# Nanobody variants against a Comamonadaceae TIR domain-containing protein

The target is a TIR domain-containing protein from Comamonadaceae.

Target sequence: MQTEDDPRIQLPEGSFDGRHAFDVHLRSAFAAAAQQNWREFVWSDPDFSDWPLGERSVIDALQAWASAGRQLVMVAQRFDVFEREHARFVHWRRMWGHIIDCRVCNGPGMPQVPSAIWTPSWFLHRIDIEHVRGVCGASPESRRAVRERIDECLRHAKPGFPTSTLGL

Starting nanobody, numbered sequentially rather than by an antibody scheme: QVQLQESGGGLVQAGGSLRLSCAASGYTSRIIQTGWYRQAPGKEREFVAAIYENGRTNYADSVKGRFTISRDNAKNTVYLQMNSLKPEDTAVYYCAALALIGSDYILYWGQGTQVTVSS

This is the structural model for those sequences.
């Protein structure tokens, strides 16, 4: 019997305003990555503290994506809140150090780390982190602009947030 | 709770082969992937190979074409066939299993087995 329960996820386009919209957009992107077998996923945020990375459904989507995906790059100014705020992600990620590349970009003179997602077909850019406002869409020009901002940070970034566990 | 026991390590000459085994016991959980990792002295632990619940596999670039991961579900054992070994493959090899227990992902590690490749 053919199932029709998983229609192709349509990702939002346009401006967004508020916590609820941001969370829904992130959850949708994680699910789309798994459903559509994205080969590359790039996340950027000063610390990811308010991302929904502790939710079981998000980790399930990331697991499905990781078994078919090729790379996730995460860049932040710091990763120090992850053990407290995103424990489920931290535990899950330890098996995925070969897919997930975490980089730190901080210090005097370093470029600002944007709050954003880049994919081959979609982007999200949270321009106002305090009020949780931004834009998302598929425009090639906007995707390129977001990627270039992230890449500026990556050129100066160093490896961070290792997957090695203490006391093994 | 899952317990992992590695075996099959040892001393081998460059160009030789070894087969590592990782036997899992202690059952009440679903193991959704098993992997091999290695750590050489003074270096960070690195990924070698993984086999997923659906049978797909993944390999580090440094071992592709030389190492093969496989699974025997009847024996609850995962194998790493290591061919064309090089001195650079010298390390302690660890088996790791990701289990789904209730709604949580739990990572289990074996104790490790030494592989030494002499030139």
């Amino acid at each position: 019997m053919q199932t029709e329960d998983d229609p192709r996820i349509q990702l939002p386009e346009g401006s967004f305003d508020g916590r609820h919209a941001f969370d829904v957009h992130l959850r949708s992107a994680f699910a789309a990555a798994a459903q559509q077998n994205w080969r590359e996923f790039v996340w950027s945020d000063p610390d990811f503290s308010d991302w929904p990375l502790g939710e079981r459904s998000v980790i399930d989507a990331l697991q499905a994506w990781a078994s078919a995906g090729r790379q996730l790059v995460m860049v932040a100014q710091r990763f120090d809140v992850f053990e407290r705020e995103h424990a489920r992600f931290v535990h899950w990620r330890r098996m995925w150090g070969h897919i997930i590349d975490c980089r730190v970009c901080n210090g005097p003179g370093m470029p600002q780390v944007p709050s954003a997602i880049w994919t081959p077909s979609w982007f999200l850019h949270r321009i106002d982190i305090e009020h949780v406002r931004g834009v998302c869409g598929a425009s090639p020009e906007s995707r390129r602009a977001v990627r270039e901002r992230i890449d500026e940070c990556l050129r100066h970034a160093k490896p961070g947030f290792p997957t090695s566990t203490l006391g093994l | 709770q899952v317990q992992l026991q590695e075996s099959g390590g040892g001393l081998v000459q460059a160009g030789g082969s070894l087969r590592l085994s990782c036997a899992a016991s202690g059952y009440t959980s679903r193991i959704i992937q098993t992997g091999w990792y290695r750590q050489a002295p003074g270096k960070e632990r690195e990924f070698v190979a993984a086999i997923y619940e659906n049978g797909r596999t993944n390999y580090a670039d440094s071992v592709k074409g030389r190492f093969t991961i496989s699974r025997d579900n009847a024996k609850n054992t995962v194998y790493l066939q290591m061919n064309s070994l090089k001195p650079e493959d010298t390390a302690v090899y660890y088996c790791a299993a990701l289990a789904l227990i209730g709604s949580d992902y739990i990572l289990y590690w074996g104790q490790g087995t030494q592989v030494t490749v002499s030139s």

All structures and binding outcomes here are computed, not measured.

## CDR3 beside target Arg56

The binder with Ser103→Ile is a weaker predicted hit than the starting design, which remains the incumbent. In CDR3, Ser103 makes a backbone hydrogen bond with target Arg56, whereas the mutant cannot be placed reliably on the target. A branched, greasy side chain may be ill suited to this charged neighbourhood.

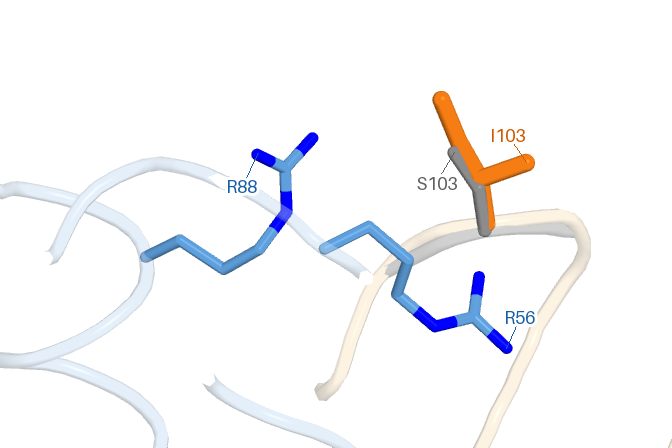
Ser103→Ile, with the old side chain in gray, the new one in orange, and target Arg56 and Arg88 in blue. The close-ups each come from a single predicted structure, whose polar contacts are dashed; the text follows the consensus of the predictions, so the two can differ.

## CDR2 around target Ser67

The Tyr52→Asn variant is a keeper, predicted to bind better, and becomes the incumbent. The CDR2 tyrosine rests against target Ser67 and Trp96, while asparagine hydrogen-bonds to Ser67. Elsewhere, binder Ser103 gains a hydrogen bond to target Arg88, binder Gln33 loses its bond to target Gln63, and binder Arg30 nears the like-charged target Arg56. A small polar residue plausibly fits here better than a ring.

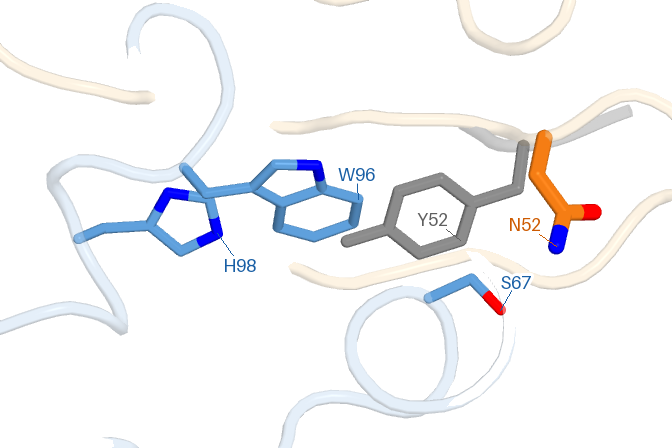
Tyr52→Asn beside target Ser67, Trp96 and His98.

Once Asn58→Gln is made, the binder is expected to grip more tightly than the incumbent, and the replacement is carried forward. Asn58, in CDR2, only grazes target Ser67 and His98. Glutamine hydrogen-bonds to His98 and the backbone of target Ala66 and Ser67, and lies against Ser67, Gly69 and Trp96. Its extra methylene probably brings the amide within reach, although binder Ser103 gives up its new bond to target Arg88.

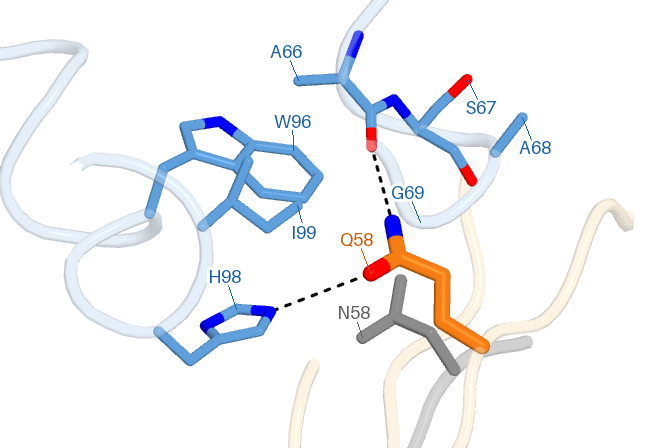
Asn58→Gln among target Ala66, Ser67, Gly69, Trp96 and His98.

## The target's Met95 patch and nearby arginines

Against the target, the Leu98→Val form is predicted to perform far worse than the incumbent. Leu98 of CDR3 leans on target Met95, and with valine no dependable binding arrangement emerges. Valine is also hydrophobic but is shorter and branches earlier, suggesting that leucine's shape matters.

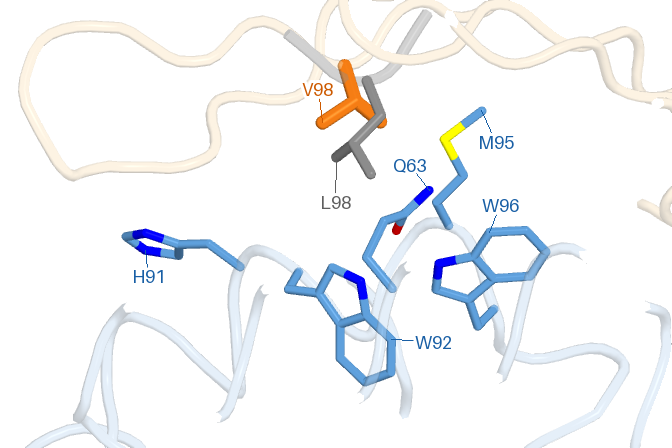
Leu98→Val facing target Trp92, Met95 and Trp96.

Predicted affinity after Arg56→Asn and Ser103→Asp stands above that of the incumbent, and both replacements stay. The binder's own Arg56, in CDR2, touches target Ala68, while asparagine finds no lasting partner. Asp103 keeps the backbone hydrogen bond that serine makes with target Arg88 in the incumbent, and adds a salt bridge to target Arg56. Charge complementarity is a likely contributor, but neither replacement is tested alone.

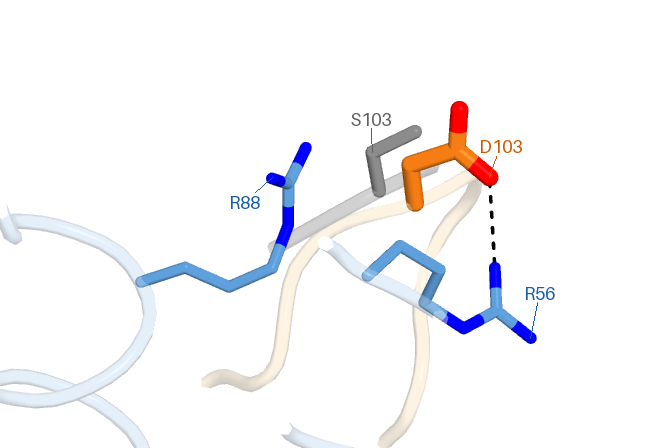
Ser103→Asp with target Arg56 and Arg88.

The binder with Gln33→Val is a stronger computed hit and takes over as incumbent. Both side chains at this CDR1 position contact target Met95 and Trp96. A compact nonpolar residue presumably suits that hydrophobic surface better than an amide, even though binder Asn52 loses a hydrogen bond to target Ser67.

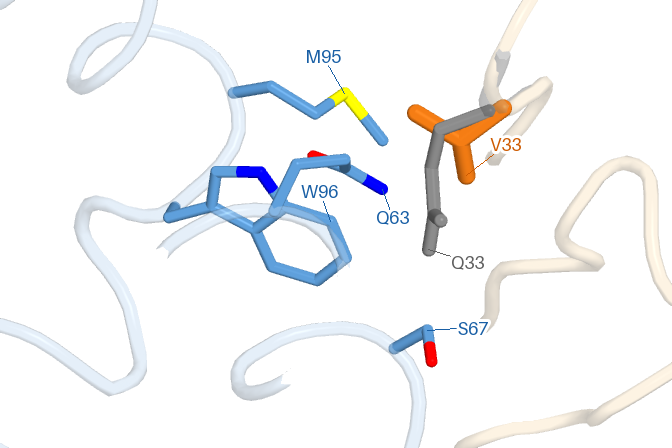
Gln33→Val near target Gln63, Ser67, Met95 and Trp96.

## CDR3 across the target's helices

The variant with Tyr105→Arg and Leu107→Trp is one to drop, with far worse predicted binding. Tyr105 sits against target Ile59 and Trp92 and hydrogen-bonds to Asp60, while Leu107 covers target Arg94 and Met95. The mutant has no trustworthy placement. A charge against nonpolar residues, an oversized ring, or both could be responsible.

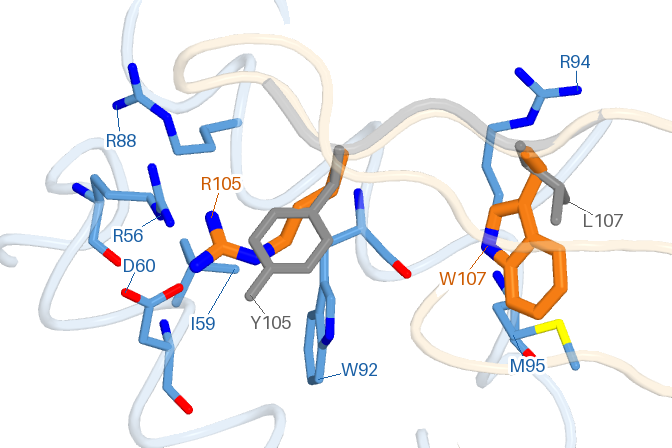
Tyr105→Arg and Leu107→Trp laid onto the earlier design's pose, with target Ile59, Asp60, Trp92, Arg94 and Met95.

Once Leu98→Val and Tyr105→Arg are made, the modelled grip is far looser than the incumbent's. Leu98 by now contacts both Trp92 and Met95 of the target, so the pair alters residues that share Trp92 as a partner. No reliable complex results. Valine alone is already costly in an earlier design, so arginine's share is unknown.

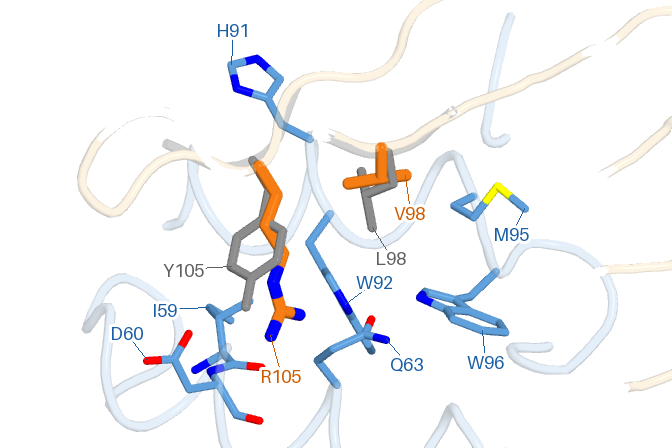
Leu98→Val and Tyr105→Arg overlaid on the earlier design's pose, with target Ile59, Asp60, Trp92 and Met95.

The Gly102→Ala form performs on a par with the incumbent in the prediction, so glycine stays. Its backbone hydrogen bond with target Arg56 disappears in the mutant, where alanine holds no stable contact. Binder Asp104 also trades its salt bridge to target Arg88 for hydrogen bonding and packing with His91, which may compensate.

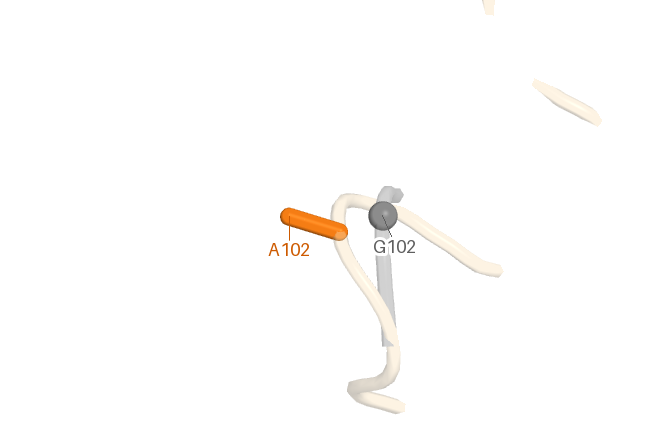
Gly102→Ala, with no target residue near enough to draw.

Computed affinity after Asp104→Glu stands level with that of the incumbent, and aspartate is retained. Either acid forms a salt bridge with target Arg88, whose flexible side chain can probably absorb the difference in length.

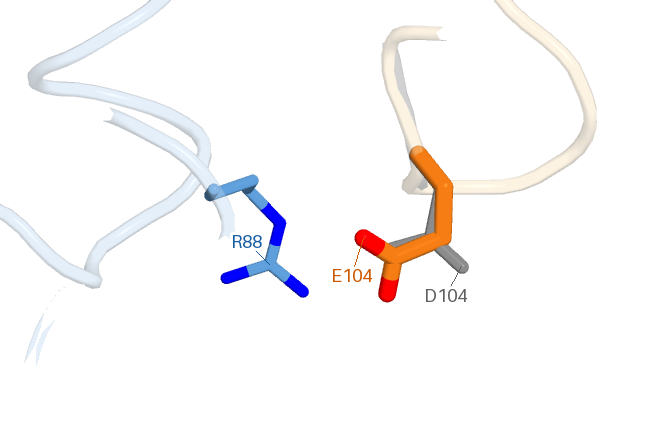
Asp104→Glu opposite target Arg88.

The binder with Tyr105→Thr is a far weaker predicted hit than the incumbent. Threonine merely brushes target Arg56 and His91, giving up tyrosine's contacts with Ile59, Asp60 and Trp92. Binder Asn52, Gln58 and Asp103 gain hydrogen bonds, but Gln58 leaves target Trp96 and binder Asp104 loses its salt bridge. A hydroxyl alone seems insufficient without the ring that packs and carries it to Asp60.

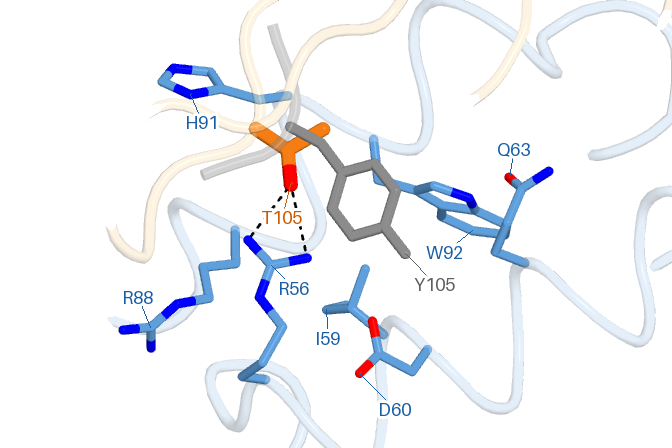
Tyr105→Thr amid target Arg56, Ile59, Asp60, His91 and Trp92.

## The target's Ser67 edge and Trp92–Met95 surface

The Asn56→Phe variant brings no predicted gain or loss and is not adopted. Binder Asn56 scarcely meets target Ser67, whereas phenylalanine lies against Ser67 and Ala68, and binder Asn52 exchanges packing for a hydrogen bond to Ser67. Added contact at this apparently peripheral position seems to count for little.

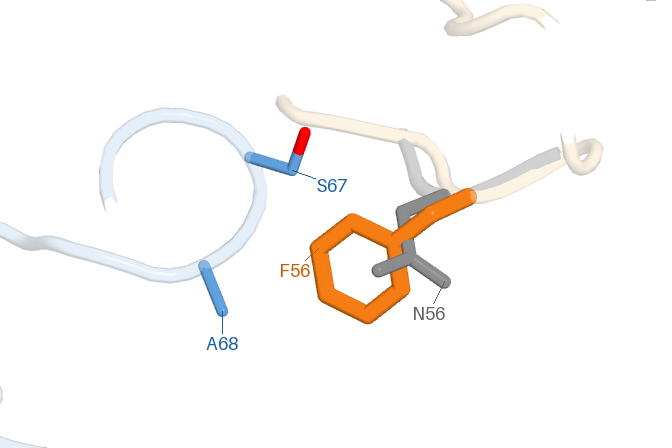
Asn56→Phe next to target Ser67 and Ala68.

Once Leu98→Tyr is made, the binder is expected to hold the target far more loosely than the incumbent does. Leucine nestles against target Trp92 and Met95, while tyrosine leaves the binding geometry uncertain. With smaller valine also disfavored, the likely explanation is a snug site with little tolerance for another shape.

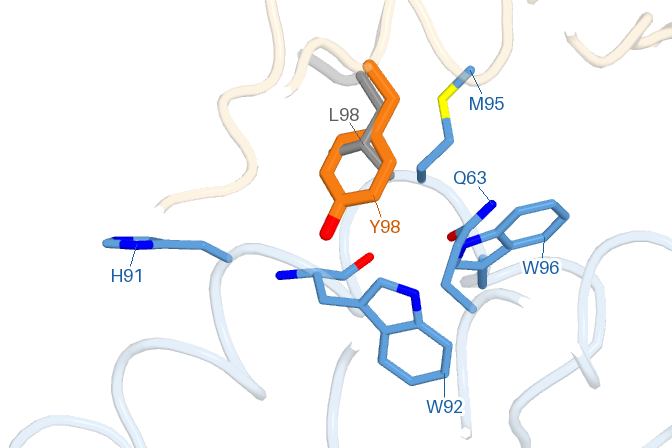
Leu98→Tyr facing target His91, Trp92, Met95 and Trp96.

## CDR1, CDR2 and the contact with target Arg88

Against the target, the Thr34→Ile form is modelled as performing about as well as the incumbent, which keeps threonine. Neither residue at this CDR1 position engages the target consistently, which fits the unchanged outcome.

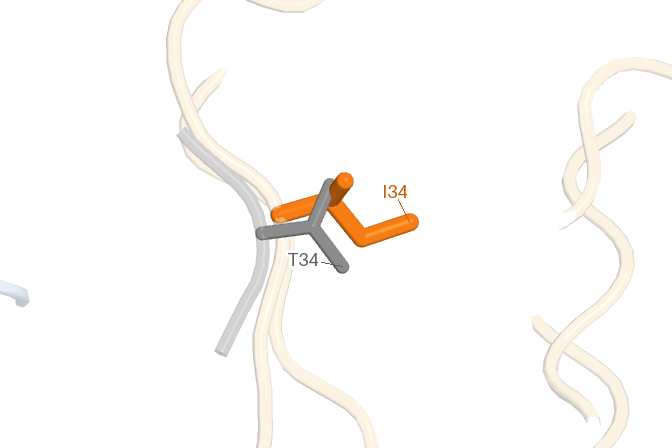
Thr34→Ile, with no target residue within drawing range.

Predicted affinity after Asn52→Thr is level with the incumbent's, so asparagine remains. In the incumbent, Asn52 touches target Ser67 and hydrogen-bonds to its backbone and to target Gln63. Threonine keeps only the packing, suggesting that modest size matters more here than any particular hydrogen bond.

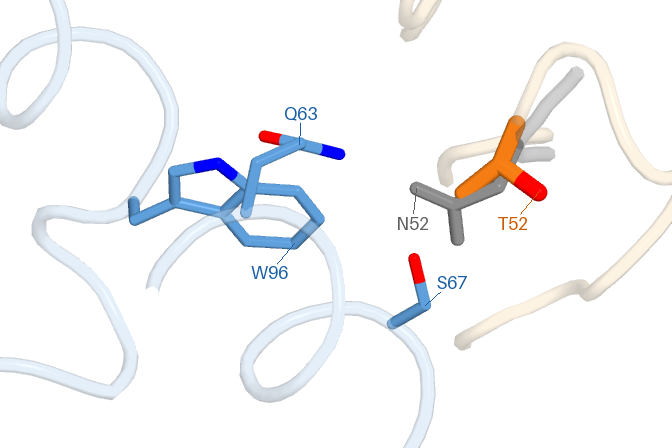
Asn52→Thr beside target Gln63, Ser67 and Trp96.

The binder with Gln58→Leu and Asp104→Gln is a weaker computed hit than the incumbent and is set aside. Leucine contacts target Gly69 but lacks glutamine's hydrogen bond to the Ala66 backbone and its contact with Trp96. Neutral Gln104 hardly reaches target Arg88. Binder Asp103 takes up that salt bridge and binder Trp109 meets target Leu168, while binder Gly102 loses its bond to target Arg56. Lost polar contacts may explain the decline, but it cannot be assigned to either replacement.

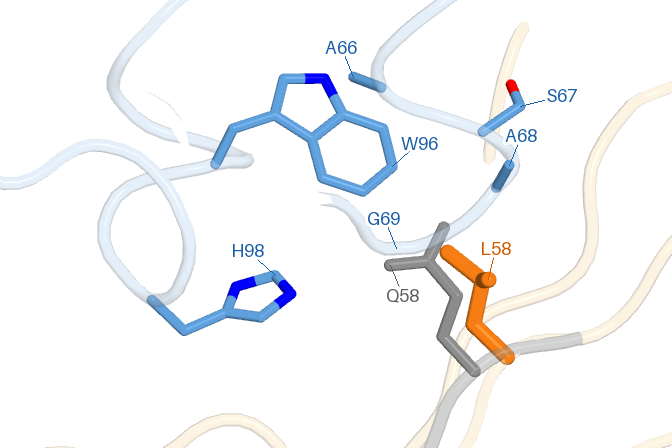
Gln58→Leu among target Ala66, Ser67, Gly69, Trp96 and His98.

## The interface as a whole

The best design carries Gln33→Val, Tyr52→Asn, Arg56→Asn, Asn58→Gln and Ser103→Asp. It is predicted to bind far better than the start, with a confidently modelled interface.

Its sequence: QVQLQESGGGLVQAGGSLRLSCAASGYTSRIIVTGWYRQAPGKEREFVAAINENGNTQYADSVKGRFTISRDNAKNTVYLQMNSLKPEDTAVYYCAALALIGDDYILYWGQGTQVTVSS

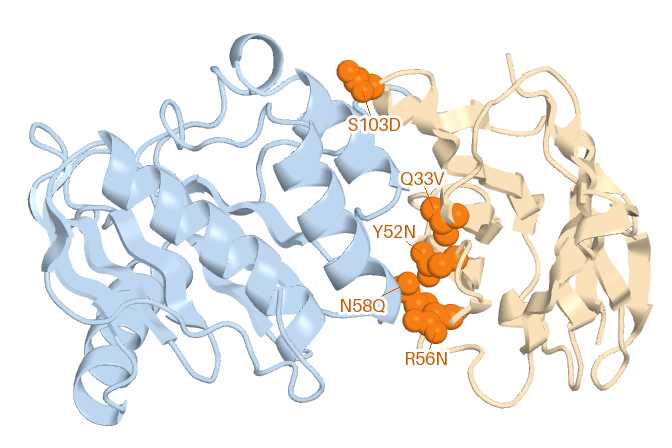
The final complex, with the target pale blue, the binder pale orange, and side chains that differ from the start as orange spheres.

The predictions favor a hydrophobic centre built on binder Leu98 and Tyr105, covering target Ile59, Trp92 and Met95, with the tyrosine also bonding to Asp60. Nonpolar Val33 extends this onto target Trp96. Binder Tyr37 and Leu107 also contact Met95, though their individual importance is untested.

Around that centre, they favor acidic residues at binder positions 103 and 104, facing target Arg56 and Arg88, although the evidence for charge comes from paired replacements. In CDR2, they prefer a small polar side chain at 52 and glutamine's reach at 58. The single replacements at binder positions 34, 56 and 102 make little predicted difference.

The changes to avoid are a shorter or bulkier residue at 98, loss of the tyrosine at 105, isoleucine at 103, tyrosine at 52, and removing the amide at 58 together with the charge at 104.